The binder, an antibody Fv, covered a surface of the Escherichia coli chaperone NapD made mostly of beta strands, where small hydrophobic side chains lie among acidic and polar ones.

NapD sequence: MHTNWQVCSLVVQAKSERISDISTQLNAFPGCEVAVSDAPSGQLIVVVEAEDSETLIQTIESVRNVEGVLAVSLVYHQQEEQGEETP

Starting Fv: VH: EVQLVESGGGLVKPGGSLRLSCAASGFTVSDNIMHWVRQTPEKRLEWVATILPSGRNTYFPDSVKGRFTISRDNAKNSLYLQMNSLRAEDTAVYYCARHSFYFTPSDIEQDVVWGQGTTVTVSS VL: DIVMTQTPLSLSVTPGQPASISCKSSQRLDPGAVFDPLNWYLQKPGQSPQLLIYYASNRASGVPDRFSGSGSGTDFTLKISRVEAEDVGVYYCMQDNLTSGTFGGGTKVEIK

Predicted complex (target, then binder):
Amino acid sequence: MHTNWQVCSLVVQAKSERISDISTQLNAFPGCEVAVSDAPSGQLIVVVEAEDSETLIQTIESVRNVEGVLAVSLVYHQQEEQGEETP
Amino acid sequence: EVQLVESGGGLVKPGGSLRLSCAASGFTVSDNIMHWVRQTPEKRLEWVATILPSGRNTYFPDSVKGRFTISRDNAKNSLYLQMNSLRAEDTAVYYCARHSFYFTPSDIEQDVVWGQGTTVTVSS
Amino acid sequence: DIVMTQTPLSLSVTPGQPASISCKSSQRLDPGAVFDPLNWYLQKPGQSPQLLIYYASNRASGVPDRFSGSGSGTDFTLKISRVEAEDVGVYYCMQDNLTSGTFGGGTKVEIK
């Protein structure tokens, strides 16, 4: 059985006054970490990982739907096949 | 001034273990994306590990996955690479690196600062 | 896996003359992304690598304007408009994904 592990990086634009709260919310999402935030510009760089592309897409949509998020842009998407041997 | 100083390199036999350290100054390690990158004797550069600011999310290429672990000690402002089951092809100069970003209205600027490196030799 | 191919492997340049280095990736680097995640590094003799160009075309802080990057997708180029003695070393392109990366094989630049 192979896991189709997914990793991507996002630039998230949000209202400047919401950056701290949005950071806290995004860091609570499974597989999601705010790697960089900048309140003056209203931007965050977010790394998202998931076991498959469907879960990744759902997480990205969840990020987009957080109140105060204005835009989400993909910076990079890497798909990894994990050749895991089933014991 | 931003500085990264690697240490802990040396000669080790295949199958052995070694722990590299990277002492950071001029910035806080836990606020940054940190990497380990190695340079082989043939001068090829290879990424070998990344740790995100939370410390919980780490990433490795297949060539070292399961053998290498990246960690840090926030109190000492230091980054570590634990290398197990070493192979001859792990012979390299190992660098730690800080990856940082600055945002402007029209651009996302990057900066990547590398240390001086520490040499690991895996030989019988 | 992405493979980054640099050409030429080495380059011998008369001081004051231009130099050009190619970096080609086996896959597109900008699959719907805002930026091409392609960086250029210079490693001078006896030194660690230093960032020259990020996102294919942006000069890093303190990098002279004789260095320029261009390209998109799979084909990228680093140009030095007039090579100076301090520009000698090995140049590397890198696909940099924040959590991973792949370097090109390097291009050695020498003064003849």

All structures and binding outcomes here were predicted by computer, not measured. Binder residues are marked heavy or light, and unmarked residues belong to NapD. Numbering runs sequentially along each chain, without an antibody scheme. Each variant was built on and compared with the baseline, the best design up to that point.

Variant 1 combined heavy L52->K, heavy F103->V and heavy I108->Q. The leucine had rested on E33 and V47, the phenylalanine on V36, D38, Q43 and I45, and the isoleucine on V11. It ranked far worse. No reliable pose emerged, plausibly because three hydrophobic contacts were shrunk or made polar at once.

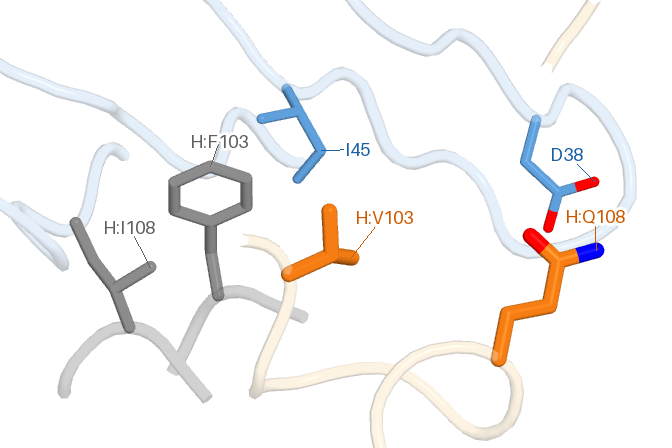
Heavy F103->V and heavy I108->Q near D38 and I45, with the old binder laid onto the new pose, old side chains gray, new ones orange and target residues blue. Only one of the repeated predictions is pictured each time, with dashes for its possible hydrogen bonds; the text counts only contacts that most of the models share.

Variant 2 altered CDR-H2 with heavy L52->R, P53->H and S54->N. These positions had covered E33, A35 and V47, with the serine hydrogen-bonding to E33. The changes were predicted to destabilize the complex greatly. The binder could not be placed with confidence, and larger side chains may have crowded this loop.

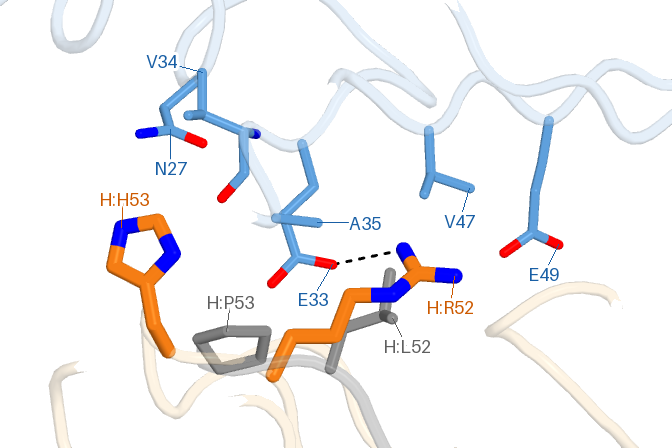
Heavy L52->R and heavy P53->H beside E33, A35 and V47.

Variant 3 paired light G32->L, at a glycine grazing L74, with light N97->G, removing a side chain hydrogen-bonded to Y76 and Q78. The ranking hardly moved. Both new residues made only glancing contact, but fresh hydrogen bonds from heavy T58 to E85 and heavy Y59 to E49 may have compensated.

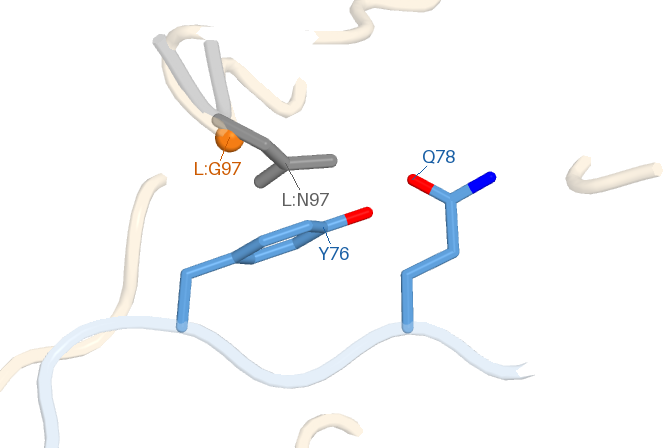
Light N97->G beside Y76 and Q78.

Variant 4 carried heavy I108->H, light A33->I and light N97->I, whose old residues had met V11, V75 and the Y76/Q78 pair respectively. It was a far poorer predicted binder. Without a trustworthy pose, the loss could not be traced to any one change.

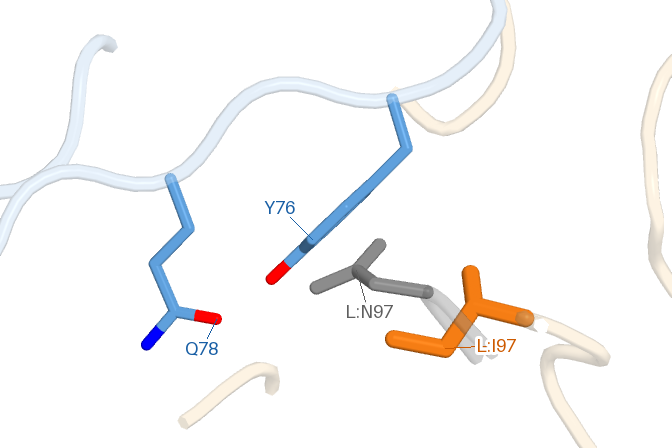
Light N97->I beside Y76 and Q78.

Variant 5 joined heavy F103->L, on the patch around V36 and I45, to light V34->F, where the backbone had hydrogen-bonded to that of L74. It ranked far worse, and its placement was uncertain. A lost ring in CDR-H3 or excess bulk in CDR-L1 could have been responsible.

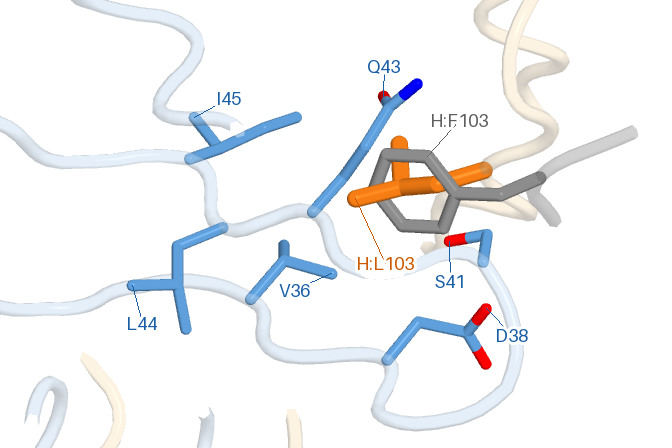
Heavy F103->L among V36, D38, Q43 and I45.

Variant 6 made heavy T104->S, heavy D107->G and light V34->I. The threonine had brushed Q43, the aspartate had no lasting contact, and the valine held the backbone bond to L74. This set was predicted to stabilize the complex and became the baseline. Light I34 kept that bond and added packing against V11 and S73. Its extra carbon may have helped, though the heavy changes, which made no steady contact, could have acted through loop shape or charge.

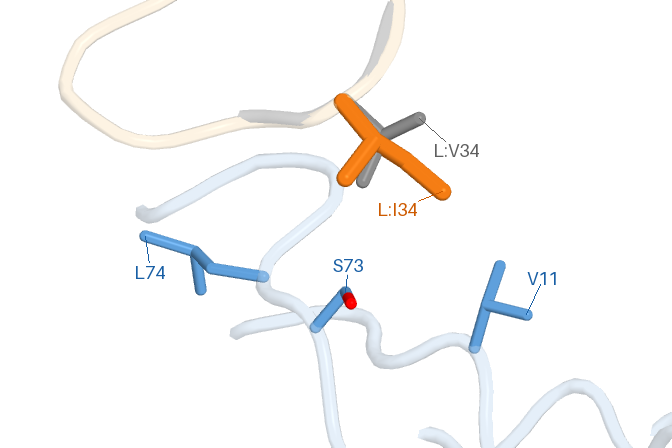
Light V34->I with V11, S73 and L74.

Variant 7 introduced heavy N57->S, light I34->E and light N97->G. Heavy N57 had hydrogen-bonded to E33, light I34 lay against V11 and S73, and light N97 now touched Y76 and bonded through its backbone to S9. Predicted binding was about the same. The serine still bonded to E33, while the glycine made little contact. The glutamate kept the L74 bond and exchanged V11 packing for a hydrogen bond to S73, perhaps an even trade.

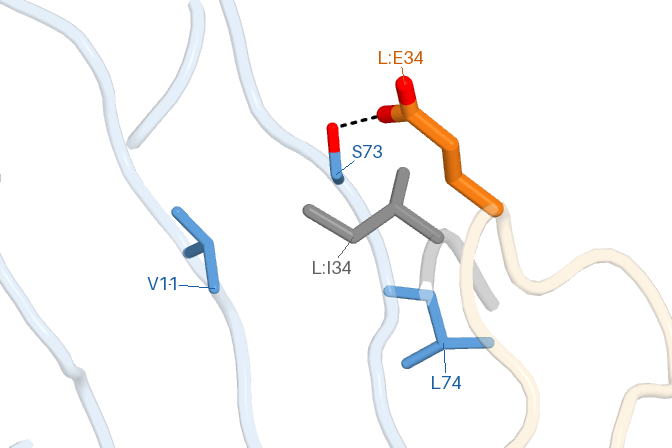
Light I34->E with V11, S73 and L74.

In variant 8, light P31->F, Q95->V and S100->N replaced residues that had skimmed L74, skimmed Y76 and hydrogen-bonded to Q78 respectively. It ranked level with the baseline. The new ring lay along L74 to H77 and the asparagine kept the Q78 bond, but packing lost elsewhere, including heavy F103 on I45, may have offset the gain.

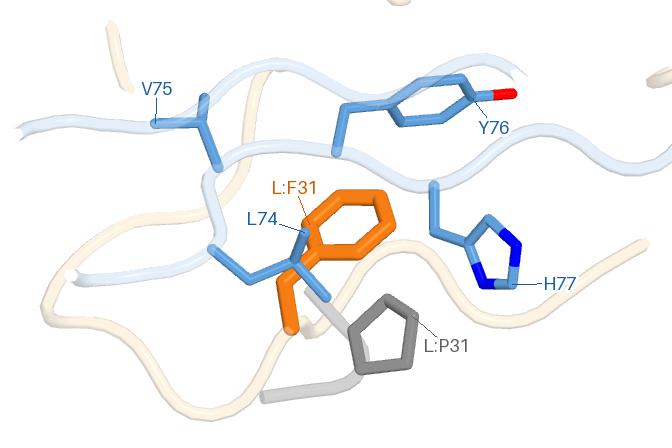
Light P31->F alongside L74, V75, Y76 and H77.

Variant 9 combined light F35->L, at a ring just reaching V75, with light N97->G, at the contact with S9 and Y76. The pair was predicted to destabilize the complex. The leucine settled on V75, but light I34 lost its S73 packing and its backbone bond to L74, suggesting an unfavorable shift of CDR-L1.

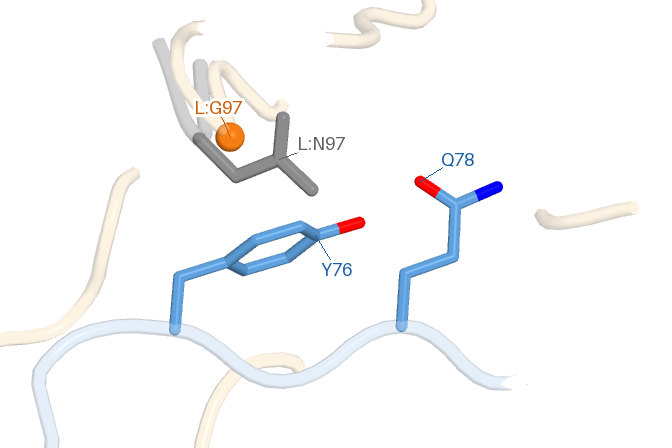
Light N97->G near Y76 and Q78.

Variant 10 combined light F35->Y with light N97->G, starting from the same contacts. It was a better predicted binder, and both changes entered the baseline. The tyrosine pressed on V75, light A33 gained L74, light P37 gained Y76, and the L74 backbone bond survived. Only light position 35 differed from variant 9, so tyrosine outperformed leucine there, possibly because a ring supported the loop better.

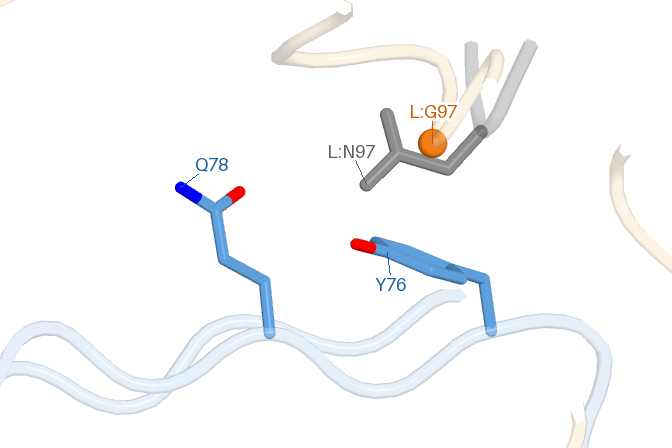
Light N97->G near Y76 and Q78.

Variant 11 made heavy F103->L on the V36/I45 patch, light G32->D at the fringe of L74, and light A33->L where alanine had touched L74 and V75. It ranked worse. Heavy L103 kept the ring's partners, so the contacts there did not explain the drop. Light L33 moved from V75 to Y76, light Y35 also left V75, and heavy K65 lost a salt bridge to E80, any of which may have mattered.

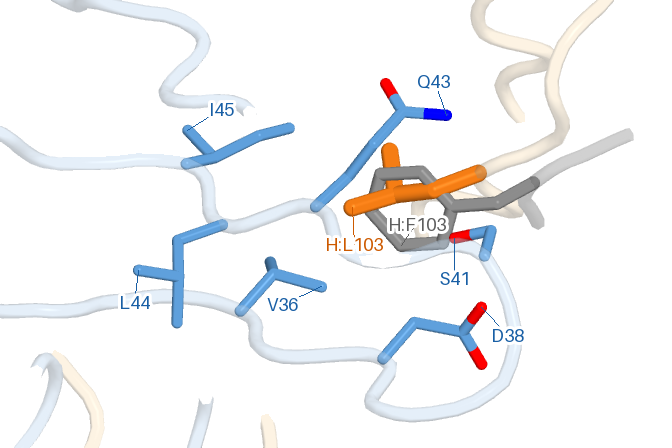
Heavy F103->L among V36, D38, Q43, L44 and I45.

Variant 12 carried heavy R56->T, light T99->V and light S100->W. The old residues had respectively grazed N27, rested on V47 and hydrogen-bonded to Q78. It was probably a poorer predicted binder. The valine stayed on V47, and the tryptophan covered Y76 and Q78 while retaining the hydrogen bond. Fitting that large ring may have cost contacts elsewhere, as light Y35 left V75 and the E80 salt bridge disappeared.

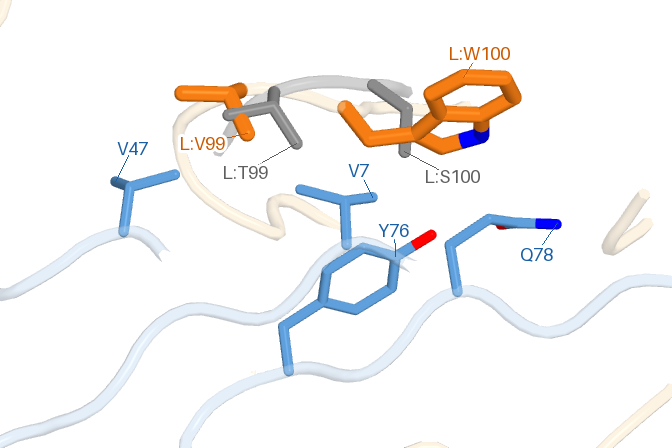
Light S100->W and light T99->V with V7, V47, Y76 and Q78.

Variant 13 brought together heavy N57->S, light L29->Q and light T99->V, at residues that had bonded to E33, brushed Y76 and rested on V47. It ranked far better and became the baseline. The glutamine lay against Y76 and hydrogen-bonded to the H77 backbone, which a leucine side chain cannot do, while valine gave V47 a nonpolar partner. The backbones of heavy G55, R56 and S57 all bonded to E33, replacing one such bond from heavy S54. Cradling the carboxylate this way likely helped, although no change was tested alone.

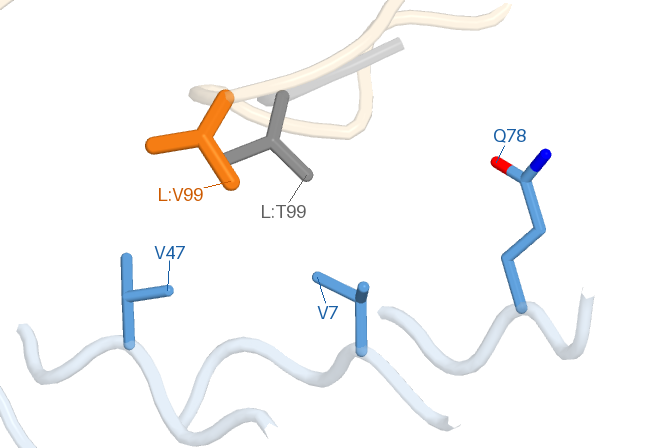
Light T99->V with V7, V47 and Q78.

Variant 14 paired light D30->S with light I34->E. The aspartate had leaned on L74, and the isoleucine had touched S73 and V75 while bonding to the L74 backbone. Predicted stability was essentially unchanged. The glutamate lost steady contact, but the serine bonded to the L74 backbone and met V75, perhaps taking over its role.

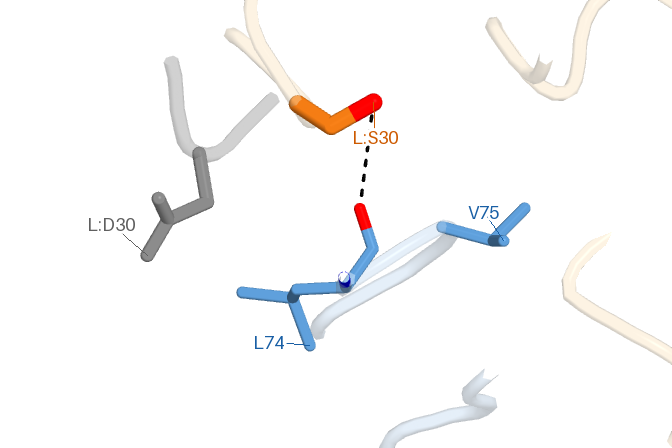
Light D30->S near L74 and V75, with the old binder laid onto the new pose.

The best design was variant 13, a far better predicted binder than the start. It carried heavy N57->S, T104->S and D107->G, together with light L29->Q, V34->I, F35->Y, N97->G and T99->V.

Final Fv: VH: EVQLVESGGGLVKPGGSLRLSCAASGFTVSDNIMHWVRQTPEKRLEWVATILPSGRSTYFPDSVKGRFTISRDNAKNSLYLQMNSLRAEDTAVYYCARHSFYFSPSGIEQDVVWGQGTTVTVSS VL: DIVMTQTPLSLSVTPGQPASISCKSSQRQDPGAIYDPLNWYLQKPGQSPQLLIYYASNRASGVPDRFSGSGSGTDFTLKISRVEAEDVGVYYCMQDGLVSGTFGGGTKVEIK

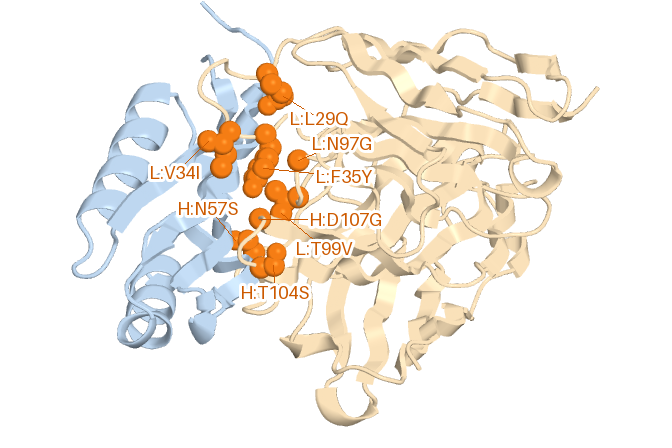
The final complex, with NapD pale blue, the binder pale orange and side chains that differ from the start as orange spheres.

Overall, the predictions favored hydrophobic cover for NapD's strands: heavy L52 and P53 around A35, aromatic heavy F101 and F103 over V36 and I45, heavy I108 on V11, and light V99 on V47. Around that core they favored compact heavy S54 and S57 in a loop hydrogen-bonded to E33, an amide at light 29 reaching the H77 backbone, and a small polar residue at light 100 for Q78. CDR-L1 fared best with tyrosine at light 35 on V75 and a hydrogen bond to the L74 backbone, while light 34 tolerated glutamate and light 97 needed no side chain.

The predictions disfavored leucine at light 35 and combinations that put long basic residues at heavy 52, shrank heavy F103, made heavy I108 polar or enlarged light A33. Those combinations were judged as groups, so each individual change remained only a suspect.